The target was the co-chaperone protein HscB from Enterobacteriaceae.

Target sequence: MDYFTLFGLPAQYPIDLQALTIRFQDLQRQYHPDKFASGTQAEQLAAVSHSATINQAWQTLRHPLARAEYLLSLHGFDLASEQHTGTRHGVSDGTAGTARRAG

Starting antibody Fv, numbered sequentially along each chain: VH: EVQLLESGGGLVQPGGSLRLSCAASGFIFSVAGMSWVRQAPGKGLEWVSAISSSGGSTYYADSVKGRFTISRDNSKNTLYLQMNSLRAEDTAVYYCAKAYFDGEPFYFWGQGTLVTVSS VL: DIVMTQSPDSLAVSLGERATINCKSSQSLSDSDDEINDLAWYQQKPGQPPKLLIYWDLPLDSGVPDRFSGSGSGTDFTLTISSLQAEDVAVYYCQQFYTFPWTFGQGTKVEIK

Predicted complex (target, then binder):
């Protein structure tokens, strides 16, 4: 599920920041780990993981540059994979291993 | 239900020390960013210190840097403020304040504990 | 440090009338003009801890009446109470959470005229 679908917004660069914020607050009210404080350990872990995803999606879409980079990644233009030469500390074609992805 | 219960306030002489505690319940403490905020009698709010949910990052107002230490024990659901070298201007009600996540504003506040620094 | 300056220090408004509280930051609370500003508003009634009303220019959805709204851009922010009620008598604080140290405005006391 992409971040735009998560917030029920169109996958496009122009964004209604007010709508985004309202939907983020709605998702946090529904899925925030505080709602599951009396749940099982599995339910608490799932809530923590899901809320972290919601927060990351929020931080990505609220910032213009991060939003644009994310949109490009949805259409296969993100070069963070083997196509991108700038994230792997001087890597050229055909040499870097997979373990260099720090984040 | 979220609860934050501050304790450890009291009367102390200038140059003395106190340790404040904030017992938390009704939420998953380990995912909440926490802060101390104080209010001198009849005055406004002053942010004092913040700590990230893991305890890995701590932040301080300039007025308390080097004298106060914020910490948390996620296994005991407790936030702490060690206050050393206390001064008269540290006299205030100290609130424990909870955010939803790190870097967010204070969603829930305790009732506060009074610290009085007086000869 | 970002200095937050509220105006007025005190405000008397008739029941049902509009109350407007201004908050000015000494610098921008966002990285660009088309981003949401890292600003929060709190209400504090006598003898009580503060209560979060609004952050990111939007009220909390539950527990905050529709008469409370936030707006602003750049360094100038406004809290509006569209129709003042008796229970709105309180001191109101703005707070920036853009950069540490986090700072509050000095407060605005709202009273019924």
């Amino acid at each position: 599920m992409d971040y735009f679908t998560l917030f029920g917004l169109p996958a496009q660069y122009p964004i209604d920041l007010q709508a985004l914020t309202i939907r983020f607050q709605d998702l946090q009210r529904q899925y925030h780990p505080d709602k599951f404080a009396s749940g099982t350990q599995a339910e608490q872990l799932a809530a923590v993981s899901h809320s972290a995803t919601i927060n990351q999606a929020w931080q990505t879409l609220r910032h213009p540059l991060a939003r644009a980079e994310y949109l490009l990644s949805l259409h296969g233009f993100d070069l963070a994979s083997e196509q991108h030469t700038g994230t792997r500390h001087g890597v050229s074609d055909g040499t870097a291993g997979t373990a260099r992805r720090a984040g | 239900e979220v609860q934050l219960l501050e304790s450890g306030g009291g009367l102390v002489q200038p140059g003395g020390s106190l340790r404040l505690s904030c017992a938390a319940s009704g939420f998953i403490f380990s995912v909440a960013g926490m802060s101390w905020v104080r209010q001198a009698p009849g005055k406004g709010l002053e942010w004092v210190s913040a700590i990230s949910s893991s305890g890995g990052s701590t932040y301080y107002a300039d007025s308390v840097k080097g004298r106060f230490t914020i910490s948390r024990d996620n296994s005991k659901n407790t936030l702490y403020l060690q206050m050393n070298s206390l001064r008269a201007e540290d006299t205030a009600v100290y609130y424990c304040a909870k955010a939803y996540f790190d870097g967010e504003p204070f969603y829930f506040w305790g009732q506060g504990t009074l610290v009085t620094v007086s000869s | 440090d970002i200095v937050m300056t509220q105006s007025p220090d005190s405000l008397a408004v008739s029941l049902g009338e509009r109350a407007t509280i201004n908050c000015k930051s000494s610098q921008s609370l966002s990285d660009s003009d088309d981003e949401i500003n890292d600003l929060a508003w709190y209400q504090q009634k006598p003898g009580q801890p503060p209560k979060l009303l609004i952050y990111w220019d939007l009220p909390l959805d539950s527990g905050v009446p529709d008469r409370f709204s936030g707006s602003g851009s750049g360094t100038d922010f406004t809290l509006t109470i569209s129709s003042l009620q008796a229970e709105d008598v309180a001191v109101y604080y703005c707070q920036q959470f853009y950069t540490f140290p986090w700072t509050f405005g000095q407060g605005t006391k709202v009273e019924i005229k």

All structures and binding effects described here are model predictions, not experimental findings.

The first mutant, heavy E104→Q, was predicted to roughly match the starting design. The CDR-H3 glutamate had hydrogen-bonded to target N55, whereas the glutamine found no steady partner and the pose shifted. That bond appeared dispensable, and the starting design remained the current lead.

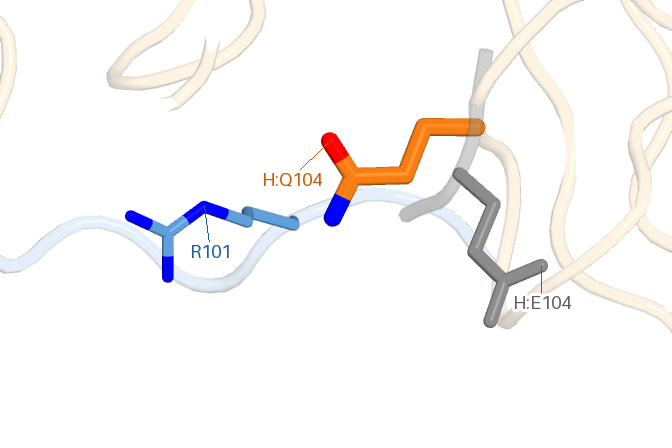
Heavy E104→Q near target R101, with the old side chain gray, the new one orange and target residues blue. These views use one predicted model apiece and draw its polar contacts as dashes; a bond that most other predictions lack is treated as absent in the text.

Swapping in heavy Y100→F left predicted binding about level with the current lead. This CDR-H3 ring still packed against target H32, although the backbone hydrogen bond to that residue disappeared. Elsewhere, light L58 gained packing on target I22, while heavy D102 came close to the like-charged target D93. These effects may have offset one another.

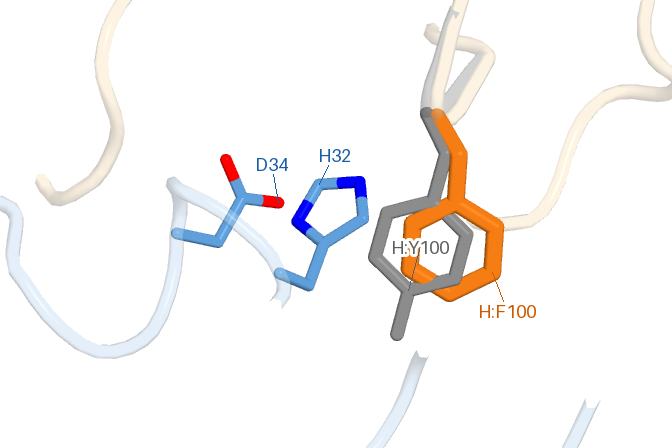
Heavy Y100→F with target H32 and D34.

After heavy V31→Y, predicted affinity was about the same. Both side chains rested against target V48 from CDR-H1, so the site seemed to accept a large ring without rewarding it.

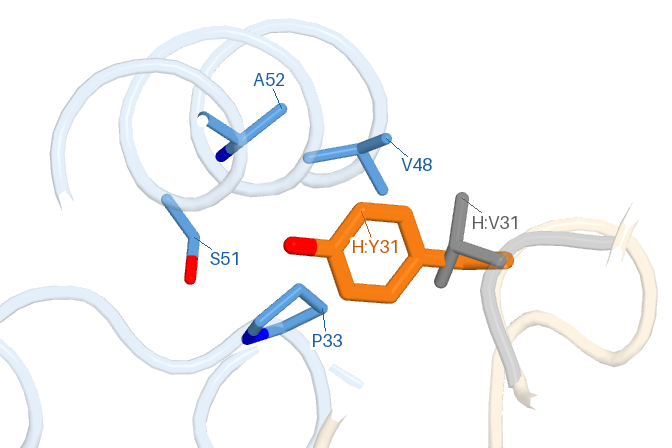
Heavy V31→Y with target P33, V48, S51 and A52.

The light I36→S mutant was predicted to underperform the current lead. In CDR-L1, the isoleucine had packed against target L17, T21 and W58 while its backbone hydrogen-bonded to target R62. With serine, the complex could not be modelled reliably. A small polar side chain probably could not cover this largely hydrophobic patch.

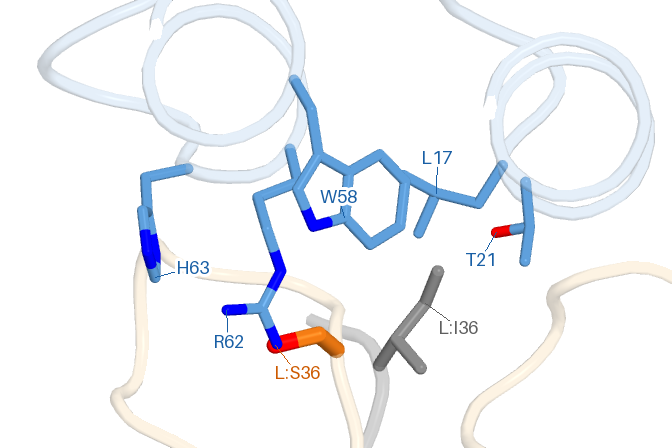
Light I36→S with target L17, T21, W58, R62 and H63.

With light S32→H swapped in, the binder was expected to bind much like the current lead. The CDR-L1 serine had only grazed target P64, and the histidine packed against it. Rings often sit well on proline, but this added contact brought no clear benefit.

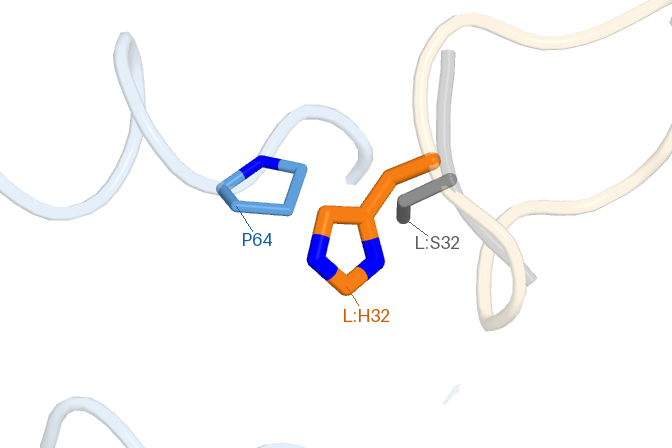
Light S32→H with target P64.

After light D38→Y, predicted affinity was lower. The CDR-L1 aspartate had formed a salt bridge with target R62, and the mutant had no dependable pose. Either the lost charge or the added bulk could have been responsible.

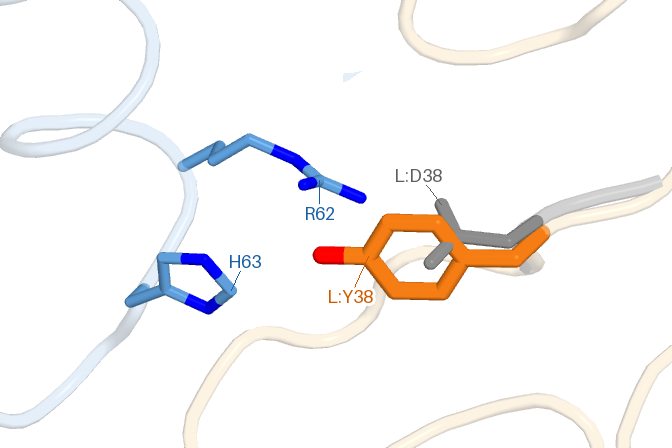
Light D38→Y with target R62 and H63.

Heavy E104→I stood about even with the current lead in the predictions. The hydrogen bond to target N55 was lost, and the isoleucine made no lasting contact. As the pose shifted, light I36 gained packing on target R62, while light E35 lost its hydrogen bond to target H63 and its packing on target P64.

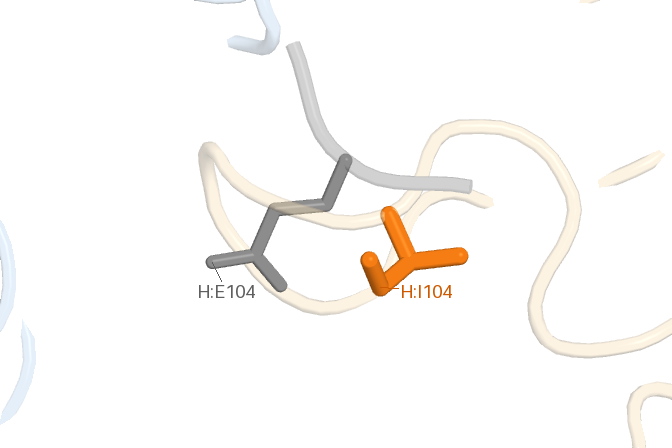
Close-up of heavy E104→I.

Swapping in heavy F27→L made little difference to predicted binding. The CDR-H1 phenylalanine had lain against target D34, which the smaller leucine no longer touched consistently. A nonpolar ring offers little to a carboxylate, which may explain why the contact was expendable.

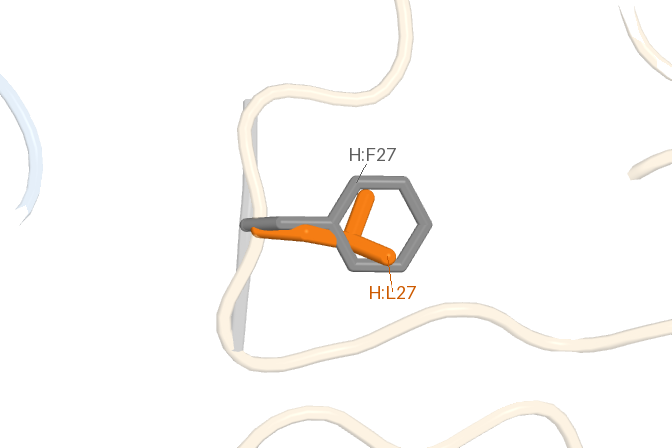
Close-up of heavy F27→L.

After light D38→V, the computed affinity fell. Valine could not form the salt bridge to target R62, and no convincing pose emerged. Since a compact neutral residue had fared poorly just as tyrosine had, the missing charge looked a likelier cause than bulk.

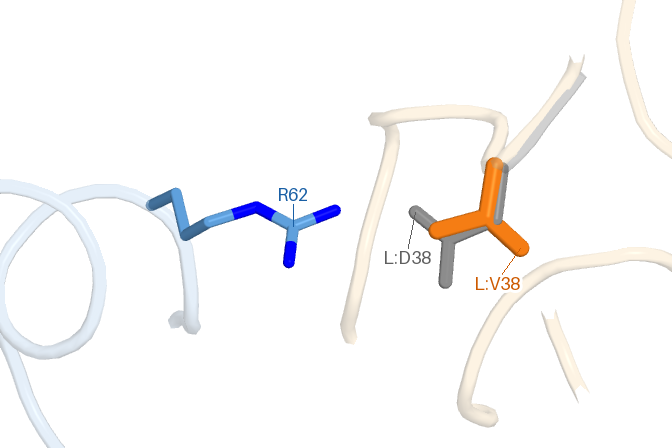
Light D38→V with target R62.

The light D38→E mutant was predicted to match the current lead, near enough. Glutamate preserved the salt bridge to target R62 despite its extra methylene. Taken with the tyrosine and valine mutants, this suggested that the position needed a negative charge but allowed some freedom in length.

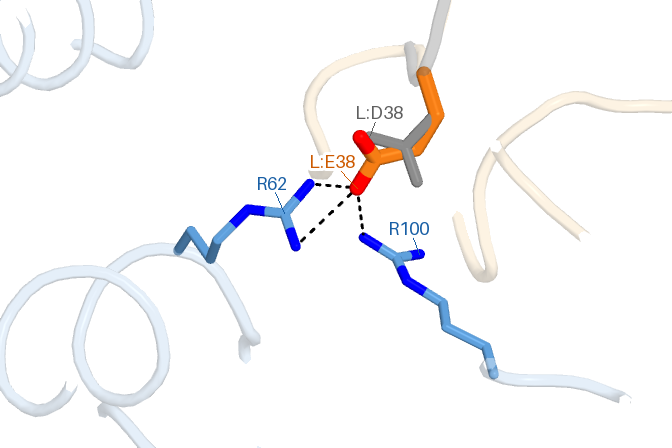
Light D38→E with target R62 and R100.

Swapping in heavy Y100→G gave a weaker predicted binder. The tyrosine had both packed against target H32 and hydrogen-bonded to it through the backbone, and the glycine mutant could not be placed with confidence. Because phenylalanine had been tolerated, the ring probably mattered more than the hydroxyl. Glycine may also have loosened CDR-H3.

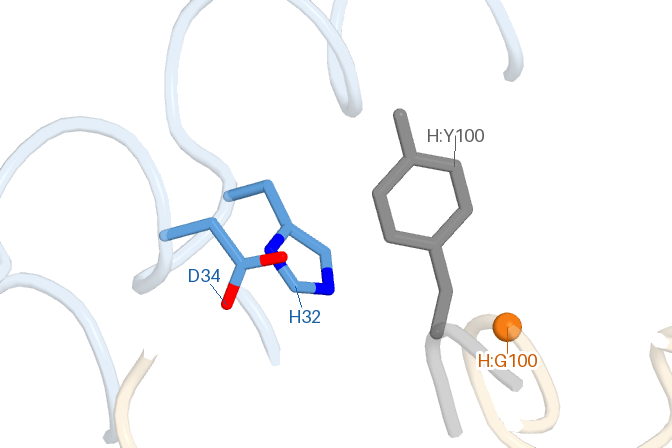
Heavy Y100→G with target H32 and D34.

After heavy E104→L, predicted affinity hardly changed. The leucine gave up the hydrogen bond to target N55 and only brushed target T98. Heavy F101 gained packing on target P33, as did light Y98 on target R100, while light E35 lost its bond to target H63. Polar and nonpolar replacements at heavy 104 had fared alike, and the starting design was still the current lead.

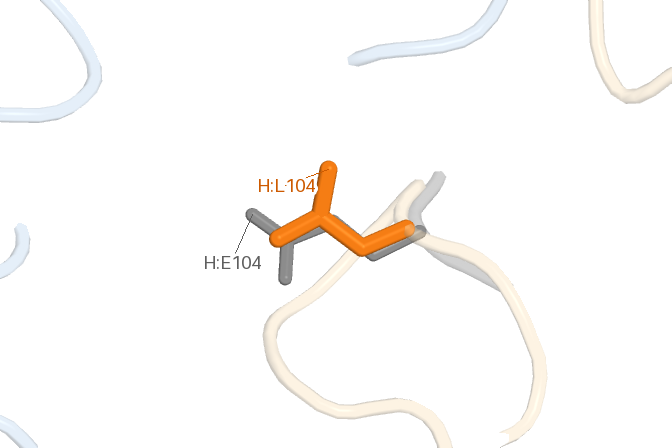
Close-up of heavy E104→L.

The light Y98→A mutant was predicted to outperform the current lead, and replaced it. The CDR-L3 tyrosine had held no steady target contact, and the alanine merely skimmed target loop residues A99 and R101. The pose shifted, and light E35 lost its hydrogen bond to target H63. These contacts did not explain the gain, though removing a bulky ring may have let the Fv settle differently.

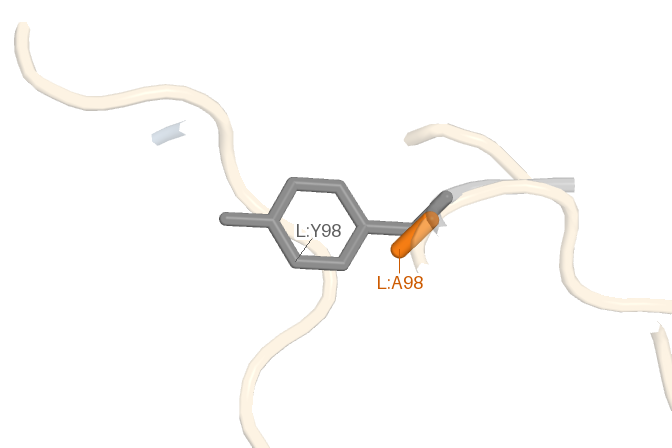
Close-up of light Y98→A.

With light L58→R swapped in, the binder was expected to be weaker than the current lead. In that lead, this CDR-L2 leucine packed against target Q25, whereas the arginine mutant yielded no trustworthy pose. A long, charged side chain plausibly suited this helix face less well than a compact hydrophobic one.

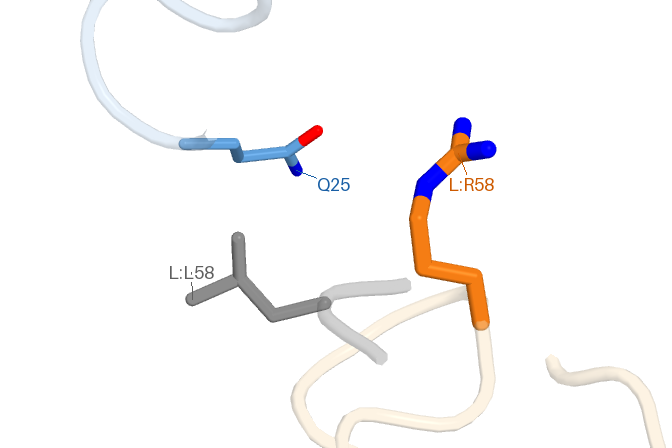
Light L58→R with target Q25.

After light L60→F, predicted affinity was higher, and the mutation was carried forward. The CDR-L2 leucine had lacked a steady partner, while the phenylalanine made a backbone hydrogen bond to target R29. The pose moved, adding hydrogen bonds from heavy E104 to target Q28 and from heavy Y107 to target D34. The ring itself made no steady packing contact, so the benefit probably came from repositioning.

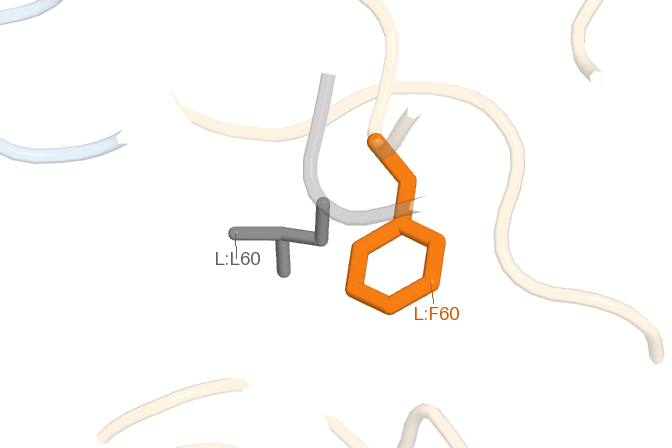
Close-up of light L60→F.

Light Y55→I came out ahead of the current lead in the predictions and was kept. This framework tyrosine beside CDR-L2 had packed on target Q25, and the isoleucine instead made a backbone hydrogen bond to it. The pose shifted again, breaking the bond between heavy Y107 and target D34. The smaller side chain may have allowed a better fit against the helix.

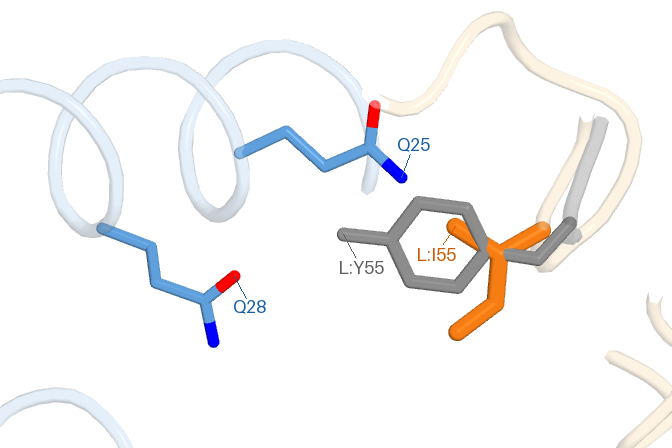
Light Y55→I with target Q25 and Q28.

Swapping heavy E104→Q into the current lead produced a stronger predicted binder, which became the new lead. Glutamate and glutamine alike made only glancing contact with target F24, Q28 and N55. With a shift in pose, heavy Y107 regained its hydrogen bond to target D34, and light I55 lost its backbone bond to target Q25. The same mutation had made little difference in the starting design, so its value apparently depended on the light-chain changes.

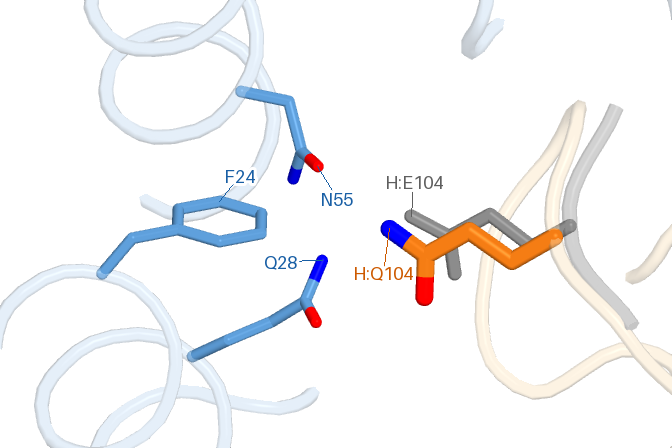
Heavy E104→Q with target F24, Q28 and N55.

The best design overall carried light Y55→I/L60→F/Y98→A and heavy E104→Q. It was predicted to bind far better than the starting design, with a confidently modelled interface.

Final sequence: VH: EVQLLESGGGLVQPGGSLRLSCAASGFIFSVAGMSWVRQAPGKGLEWVSAISSSGGSTYYADSVKGRFTISRDNSKNTLYLQMNSLRAEDTAVYYCAKAYFDGQPFYFWGQGTLVTVSS VL: DIVMTQSPDSLAVSLGERATINCKSSQSLSDSDDEINDLAWYQQKPGQPPKLLIIWDLPFDSGVPDRFSGSGSGTDFTLTISSLQAEDVAVYYCQQFATFPWTFGQGTKVEIK

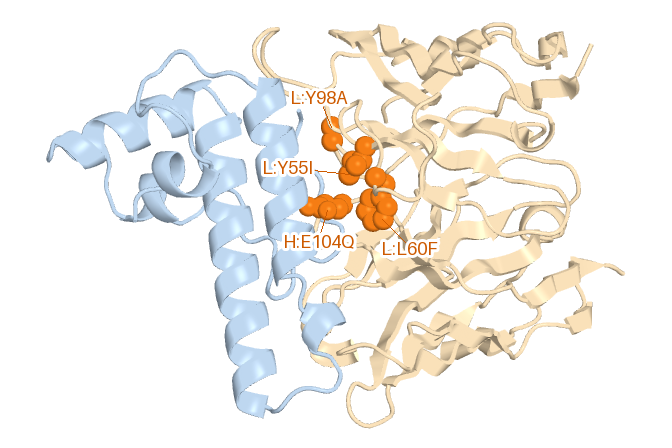
The whole final complex, with the target pale blue, the binder pale orange and the side chains that differ from the start as orange spheres.

Against this target, the predictions favored three anchors: an acidic residue at light 38 facing target R62, a hydrophobic side chain such as isoleucine at light 36 against target L17 and W58, and an aromatic ring at heavy 100 against target H32. They also preferred leucine to arginine at light 58, which ended up on target T21 and I22.

Other contacts supported the final model, though their positions were never varied. Light W56 lay across target T21, F24, Q25 and W58. Heavy K98 formed a salt bridge with target D34, which also hydrogen-bonded to heavy Y107. Heavy I28 packed on target P33 and Q44, and heavy F101 on target S51 and N55.

Around the anchors, the predictions favored alanine at light 98, phenylalanine at light 60, isoleucine at light 55 and, with those in place, glutamine at heavy 104. Each came with a shift in pose, suggesting that overall seating mattered more than new side-chain contacts. Larger residues at heavy 31 and light 32 offered no clear advantage. The changes to avoid, by these predictions, were removing the charge at light 38, making light 36 small and polar, stripping the ring from heavy 100 and placing arginine at light 58.